# Side-chain replacements in a minibinder against a DUF7674 protein

The target was a DUF7674 domain-containing protein from Pseudomonadota; the sequence used may represent just one domain.

Target sequence: MMGREELLGALVAASGGVQAAYEEILDAWGSEEPPVTTLLAALGYRIAEDFDSTDVDANRRLFSLIEQAMESGDNGLRTVVATGLIEALAVRAVQTEGLWKRMAPLLGPRSLYHAEAWLSE

The site was mostly helical, with aromatic residues (W29, Y45, W118), aliphatic ones (including I25, A41, A88 and V91) and acidic ones (E87 in a helix, E32 and E121 in loops).

Starting 68-residue minibinder: SKKLLKKAEKFYDQKKKIYGNSSLKKAQRYFKVLEEQFAEIKKRVENGDDDGLADLVEKFINLPPNFQ

Modelled complex:
């Protein structure tokens, strides 16, 4: 079962852009721990922002990790990934013409279901 | 109270980067709620009203886009 710290470490390892976004949030909060949904939102936004400039294998890895987190038996983890990471990713993806259409095929079924429900209204 | 305001401001600024310019209606509604709650926090701090402020800030920084 994937935990929050394991997910964060794996996402950071998969992409330099994700690592940079992670470090920016930690720096902004200094000695305080950032709210987990704020951190995950920053990562989700950056993943979408960098999608076209990120290696395809790195993108596949990132979305696989996100889907693994959505498959977790830990309801708390699923919730913060859904409402933090996935919603921010979707917000960014629809800001660029055509990006959501290119990105959506890489999302796993649980991630895609949540993103489409979020975008539908 | 100054520490609480600074904490709320960090959260608000980071959410503003993501949701502040979105054309998605759900994102616009979420950010409007954030603006209103942040404005209330600022008002209380300016007026020296510390009663329940820590709880208000804690709820604010845990507010998801579809909060209940």
């Amino acid at each position: 079962m994937m935990g929050r710290e394991e997910l964060l470490g794996a996402l950071v390892a998969a992409s330099g852009g994700v690592q940079a976004a992670y470090e920016e949030i930690l720096d902004a909060w200094g000695s305080e721990e950032p709210p987990v949904t704020t951190l995950l939102a920053a990562l989700g936004y950056r993943i979408a922002e960098d999608f076209d400039s990120t290696d395809v294998d790195a993108n596949r890895r990132l979305f696989s990790l996100i889907e693994q987190a959505m498959e977790s038996g830990d309801n708390g983890l699923r919730t913060v990934v859904a409402t933090g990471l996935i919603e921010a990713l979707a917000v960014r993806a629809v800001q660029t013409e055509g990006l959501w259409k290119r990105m959506a095929p890489l999302l796993g079924p649980r991630s895609l279901y949540h993103a489409e429900a979020w975008l539908s209204e | 109270s100054k520490k609480l305001l600074k904490k709320a401001e960090k959260f608000y600024d980071q959410k503003k980067k993501i949701y502040g310019n979105s054309s998605l209606k759900k994102a616009q509604r979420y950010f409007k709620v954030l603006e209103e709650q942040f404005a209330e926090i600022k008002k209380r701090v300016e007026n020296g009203d510390d009663d329940g402020l820590a709880d208000l800030v804690e709820k604010f920084i845990n507010l998801p886009p579809n909060f209940q």

All structures were computer models, and every effect on binding was predicted from them rather than measured. Each trial made replacements in the template, meaning the best binder so far, and was judged against it.

## Trial 1: K7→M + A27→F

K7→M + A27→F gave a large predicted loss. Binder K7 had rested against target W29, while binder A27 grazed target V91 and W118. The variant could not be placed reliably, so crowding by the bulky phenylalanine was only a possible explanation.

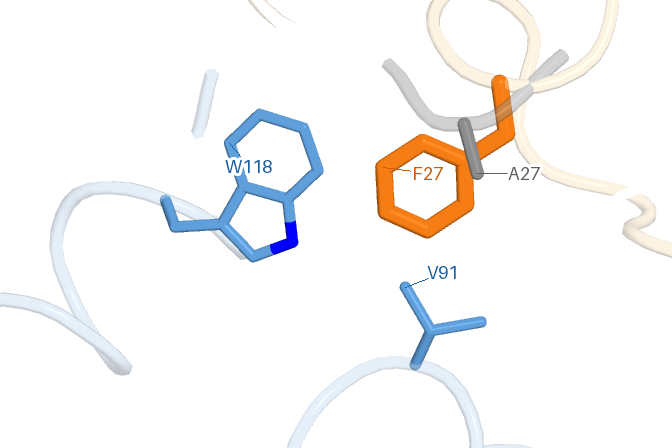
A27→F beside target V91 and W118, with the old side chain gray, the new one orange and target residues blue. Only one of the repeated predictions is pictured each time, with dashes for its possible hydrogen bonds; some don't hold up in repeat predictions, and the text doesn't count them.

## Trial 2: K3→R + P64→A

K3→R + P64→A was expected to help, and the variant became the template. Binder position 3 made no consistent target contact, and loop position 64 only brushed target T83, both before and after. Binder K26 gained a hydrogen bond to the backbone of target S120, so the benefit may have been indirect.

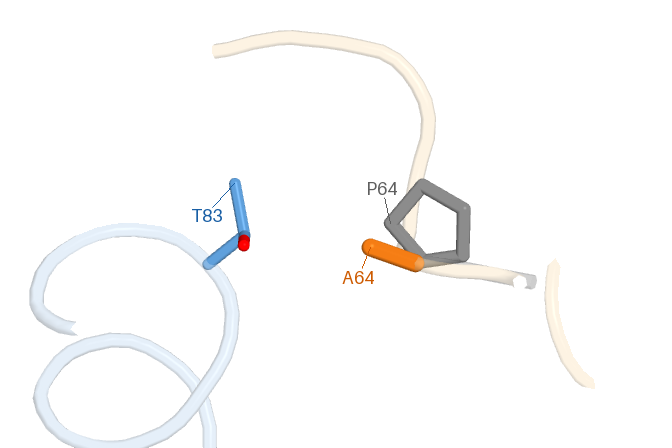
P64→A near target T83.

## Trial 3: K26→F + P65→V

A large predicted loss followed K26→F + P65→V. Binder K26 had hydrogen-bonded to the target backbone at A117 and S120 and leaned on W118, while binder P65 lay against target E87 and W118. No reliable bound arrangement emerged. Phenylalanine's side chain cannot donate hydrogen bonds and valine lacks proline's rigid ring, so either replacement could have been responsible.

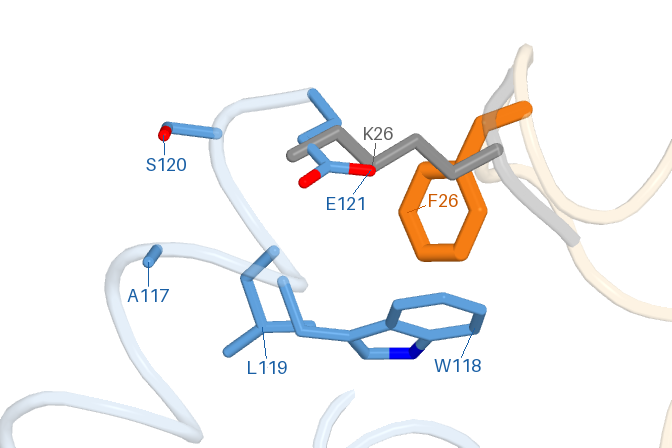
K26→F with target A117, W118, S120 and E121.

## Trial 4: L34→I + N66→S

L34→I + N66→S brought a predicted gain, and both were carried forward. Neither position held a consistent target contact before or after. Binder K10 newly touched target A28, but the contacts did not show how either replacement contributed.

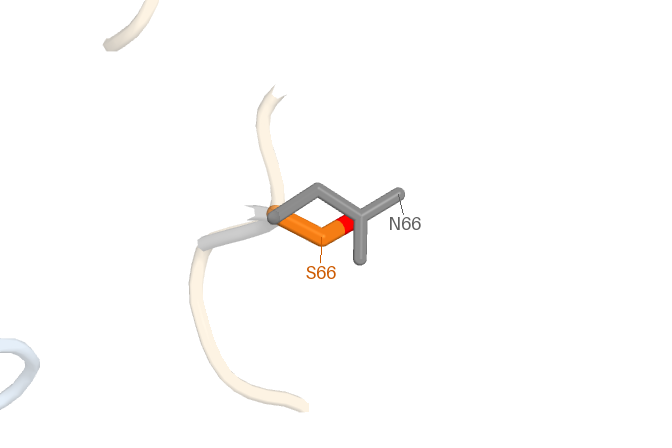
N66→S, with no target residue near enough to draw.

## Trial 5: Q14→T + F31→I

Q14→T + F31→I was expected to hurt. In the binder's first helix, Q14 had contacted target I25, W29 and T38, with a hydrogen bond to W29. Threonine kept the other two neighbours but lost W29, probably for lack of reach. Binder position 31 did not engage the target, though its replacement might have affected the fold.

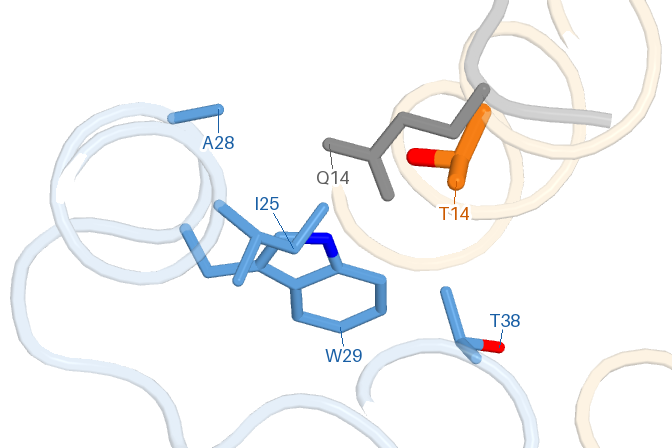
Q14→T among target I25, A28, W29 and T38.

## Trial 6: R3→L + A27→I

For R3→L + A27→I, the predicted loss was large. Binder position 3 remained outside the interface. In the second helix, I27 pressed against target V91 and W118, which alanine had only grazed. Despite some new contacts, binder I18 lost target A88, binder L24 lost target L119, and binder K26 lost its bond to target A117. The added bulk may have displaced these neighbours.

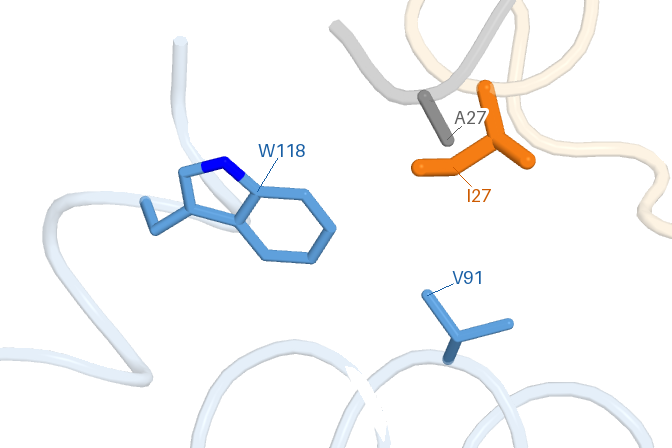
A27→I beside target V91 and W118.

## Trial 7: A27→L + F67→M

A27→L + F67→M was expected to hurt badly. Binder position 67 had no lasting target contact in either form. Leucine, like isoleucine, met target V91 and W118, and the same contacts with target A88, L119 and A117 disappeared. The repetition suggested a problem of size more than branching.

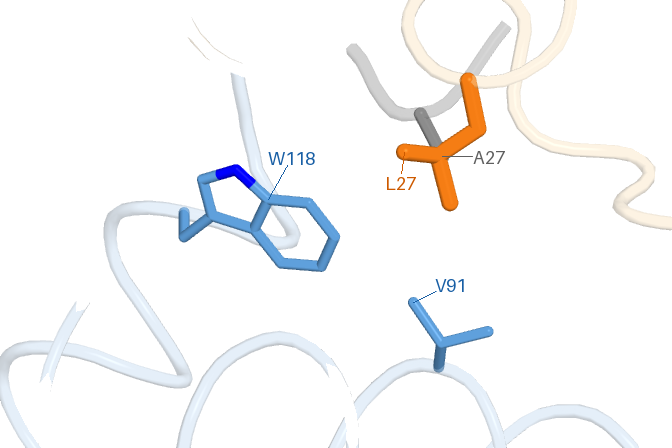
A27→L next to target V91 and W118.

## Trial 8: A27→K + L63→V

A27→K + L63→V produced a large predicted loss. Binder K27 lay against target W118 and hydrogen-bonded to its backbone, while binder position 63 stayed uninvolved. The first helix gained some contacts, but its F11 lost target W29, and its Q14 lost both target I25 and the W29 hydrogen bond. Accommodating lysine may have shifted the whole binder.

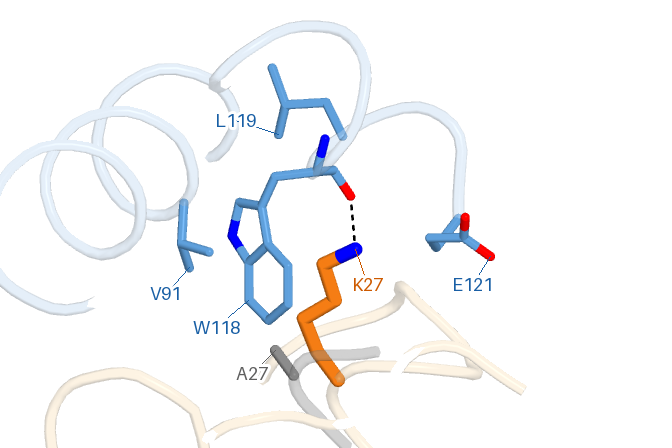
A27→K with target V91, W118, L119 and E121.

## Trial 9: Q14→F + P65→A

The result of Q14→F + P65→A was a predicted loss. Binder F14 reached target A41 and A42 but gave up W29, including the hydrogen bond. Binder A65 kept target W118 and lost E87. The added hydrophobic contact apparently did not make up for what the pair removed.

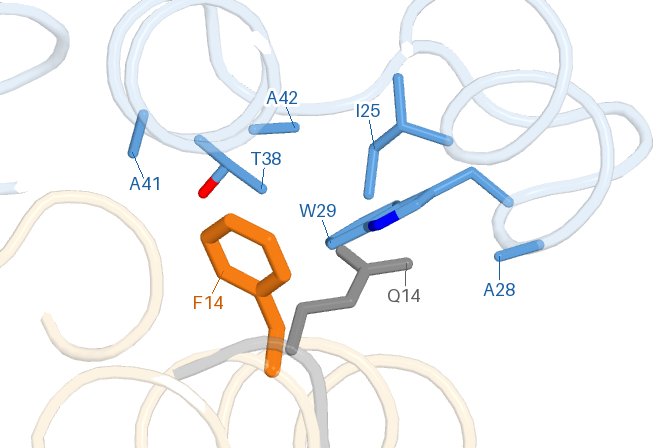
Q14→F among target I25, W29, T38, A41 and A42.

## Trial 10: F11→G + A27→Q

F11→G + A27→Q was expected to hurt greatly. Glycine removed the binder ring that had rested on target W29, and it also tends to destabilize helices. Binder Q27 pressed on target V91 and W118, and binder K26 again lost its bond to target A117. Either patch could have accounted for the damage.

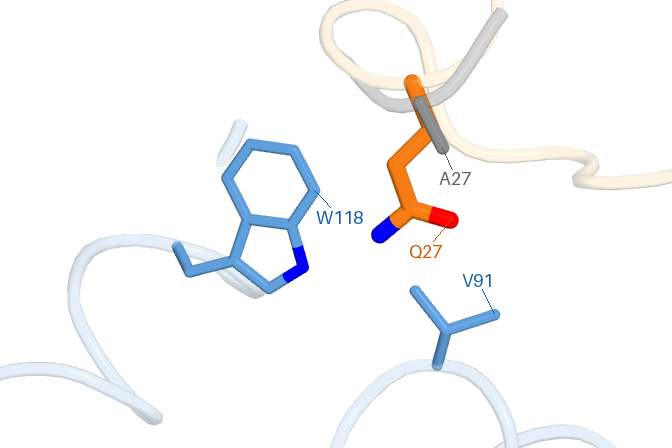
A27→Q near target V91 and W118.

## Trial 11: K7→H + K26→R

K7→H + K26→R led to a predicted loss. In this template, binder K7 formed a salt bridge with target E32; histidine, usually uncharged, made a hydrogen bond instead. Binder R26 bonded to the target backbone at W118 and S120 in place of A117, and added a salt bridge to E121. Binder F11 also lost target W29, so the new polar contacts came at a price.

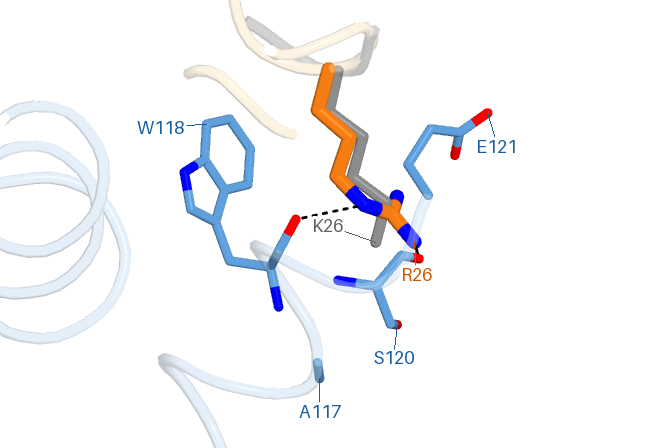
K26→R with target A117, W118, S120 and E121.

## Trial 12: I18→V + R29→D

I18→V + R29→D was expected to hurt. Binder I18 had spanned target A41, Y45 and A88, and valine, one carbon smaller, no longer reached A41. Looser packing was a plausible cause, although the charge reversal at binder position 29, outside the interface, could also have mattered.

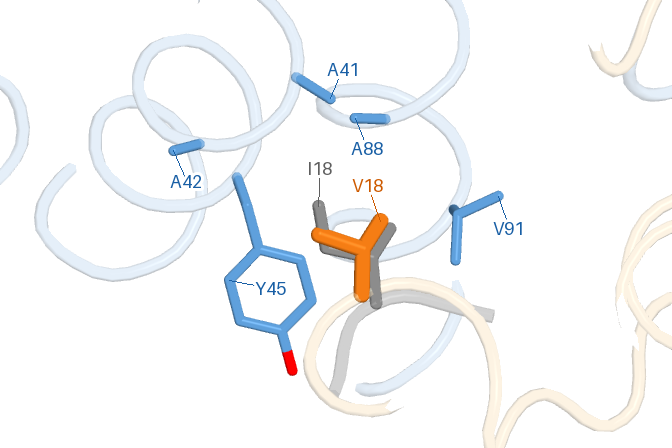
I18→V among target A41, Y45 and A88.

## Trial 13: I18→Y + A27→N

With I18→Y + A27→N came a large predicted loss. The variant had no dependable placement, so its contacts could not be read. Tyrosine may have overfilled the space beside target A41, Y45 and A88, but enlarging binder A27 was already suspect.

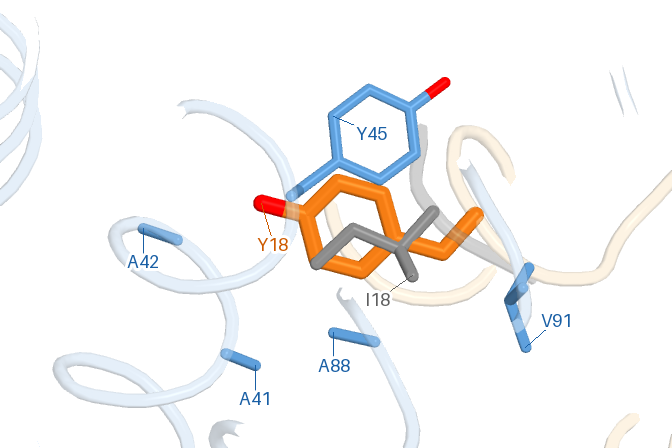
I18→Y beside target A41, Y45 and A88.

## Trial 14: K7→I + P65→H

K7→I + P65→H was expected to hurt severely. Binder I7 still touched target W29 and E32 but could not form a salt bridge. Binder K10 lost its own bridge to E32, and binder Q14 traded its hydrogen bond with target W29 for one to the T38 backbone. Binder H65 kept neither of proline's contacts with target E87 and W118.

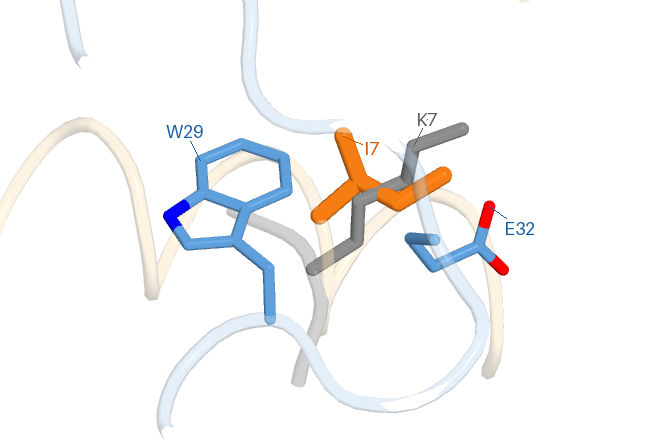
K7→I near target W29 and E32.

## Trial 15: K7→I + R29→N

K7→I + R29→N left predicted binding essentially unchanged, and the template stayed. Both salt bridges to target E32 and the hydrogen bond to target W29 vanished again, while binder position 29 remained uninvolved. Because those losses were tolerated here, P65→H became the likelier cause of the previous result, though it was never tested alone.

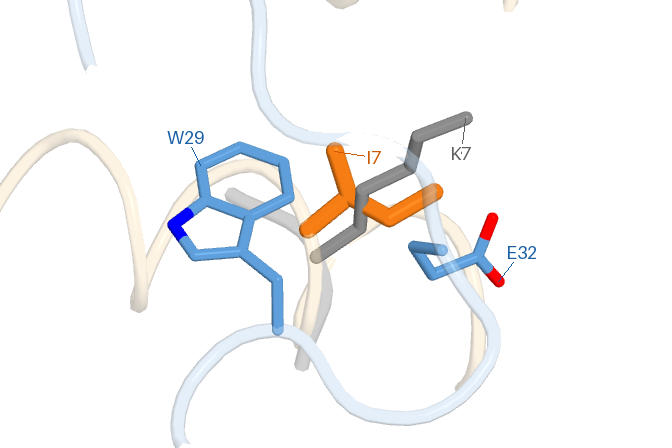
K7→I alongside target W29 and E32.

## Trial 16: K7→R + K15→T

K7→R + K15→T yielded a predicted gain and became the template. Binder R7 retained the positive charge and the salt bridge to target E32, but left W29. Binder T15 dropped lysine's glancing contacts with target T37, T38 and A41, and binder F67 newly met target T83. Neither replacement could be credited separately.

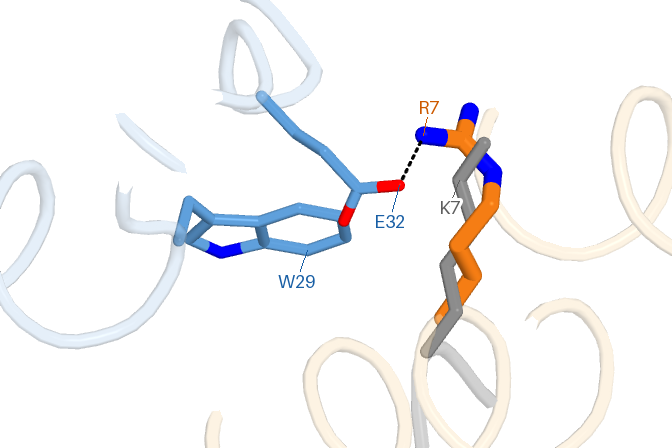
K7→R with target W29 and E32.

## Trial 17: I61→V + F67→S

I61→V + F67→S was predicted to be about neutral and was not kept. In the binder's third helix, valine preserved isoleucine's contact with target P35. Serine lost phenylalanine's contacts with target T79 and T83, perhaps offset by binder R7 and Q14 settling against target W29.

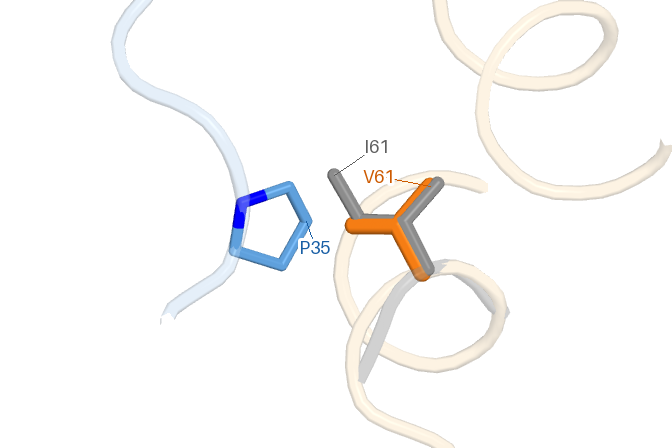
I61→V beside target P35.

## The resulting design

The best design came from trial 16 and carried K3→R + K7→R + K15→T + L34→I + P64→A + N66→S, a large predicted gain over the start. In its model, binder S66 hydrogen-bonded to target E87, a contact not seen when serine was introduced.

Final sequence: SKRLLKRAEKFYDQTKKIYGNSSLKKAQRYFKVIEEQFAEIKKRVENGDDDGLADLVEKFINLAPSFQ

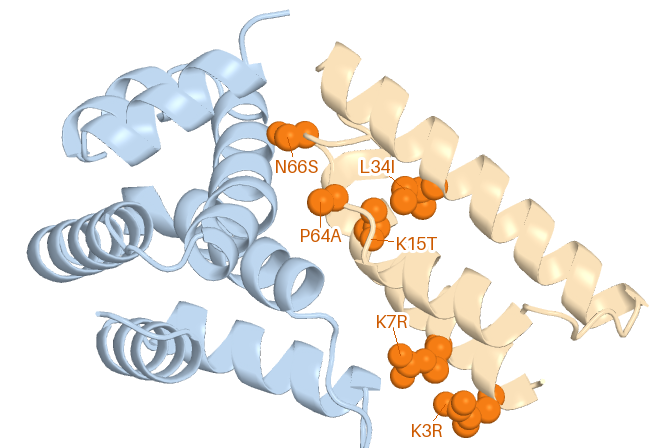
The final complex, with the target pale blue, the binder pale orange and side chains differing from the start as orange spheres.

## What this target wants from a binder

The predictions favored a first helix that engaged target W29 through an aromatic F11 and a hydrogen-bonding Q14, with a medium-sized hydrophobic I18 spanning target A41, Y45 and A88. Binder Y19 and L24 extended this packing toward target V91 and W118. Positive side chains at binder positions 7 and 10 complemented target E32, although those salt bridges were dispensable in one variant.

Around target W118, the models favored binder K26 for bonds to the target backbone, a small A27, and P65 in the loop. Enlarging A27 was the clearest thing to avoid: every variant that did so had a large predicted loss, even when it added contacts. Variants replacing binder F11, Q14, I18, K26 or P65 were also expected to hurt. Since replacements always came in pairs, each of these preferences remained an inference.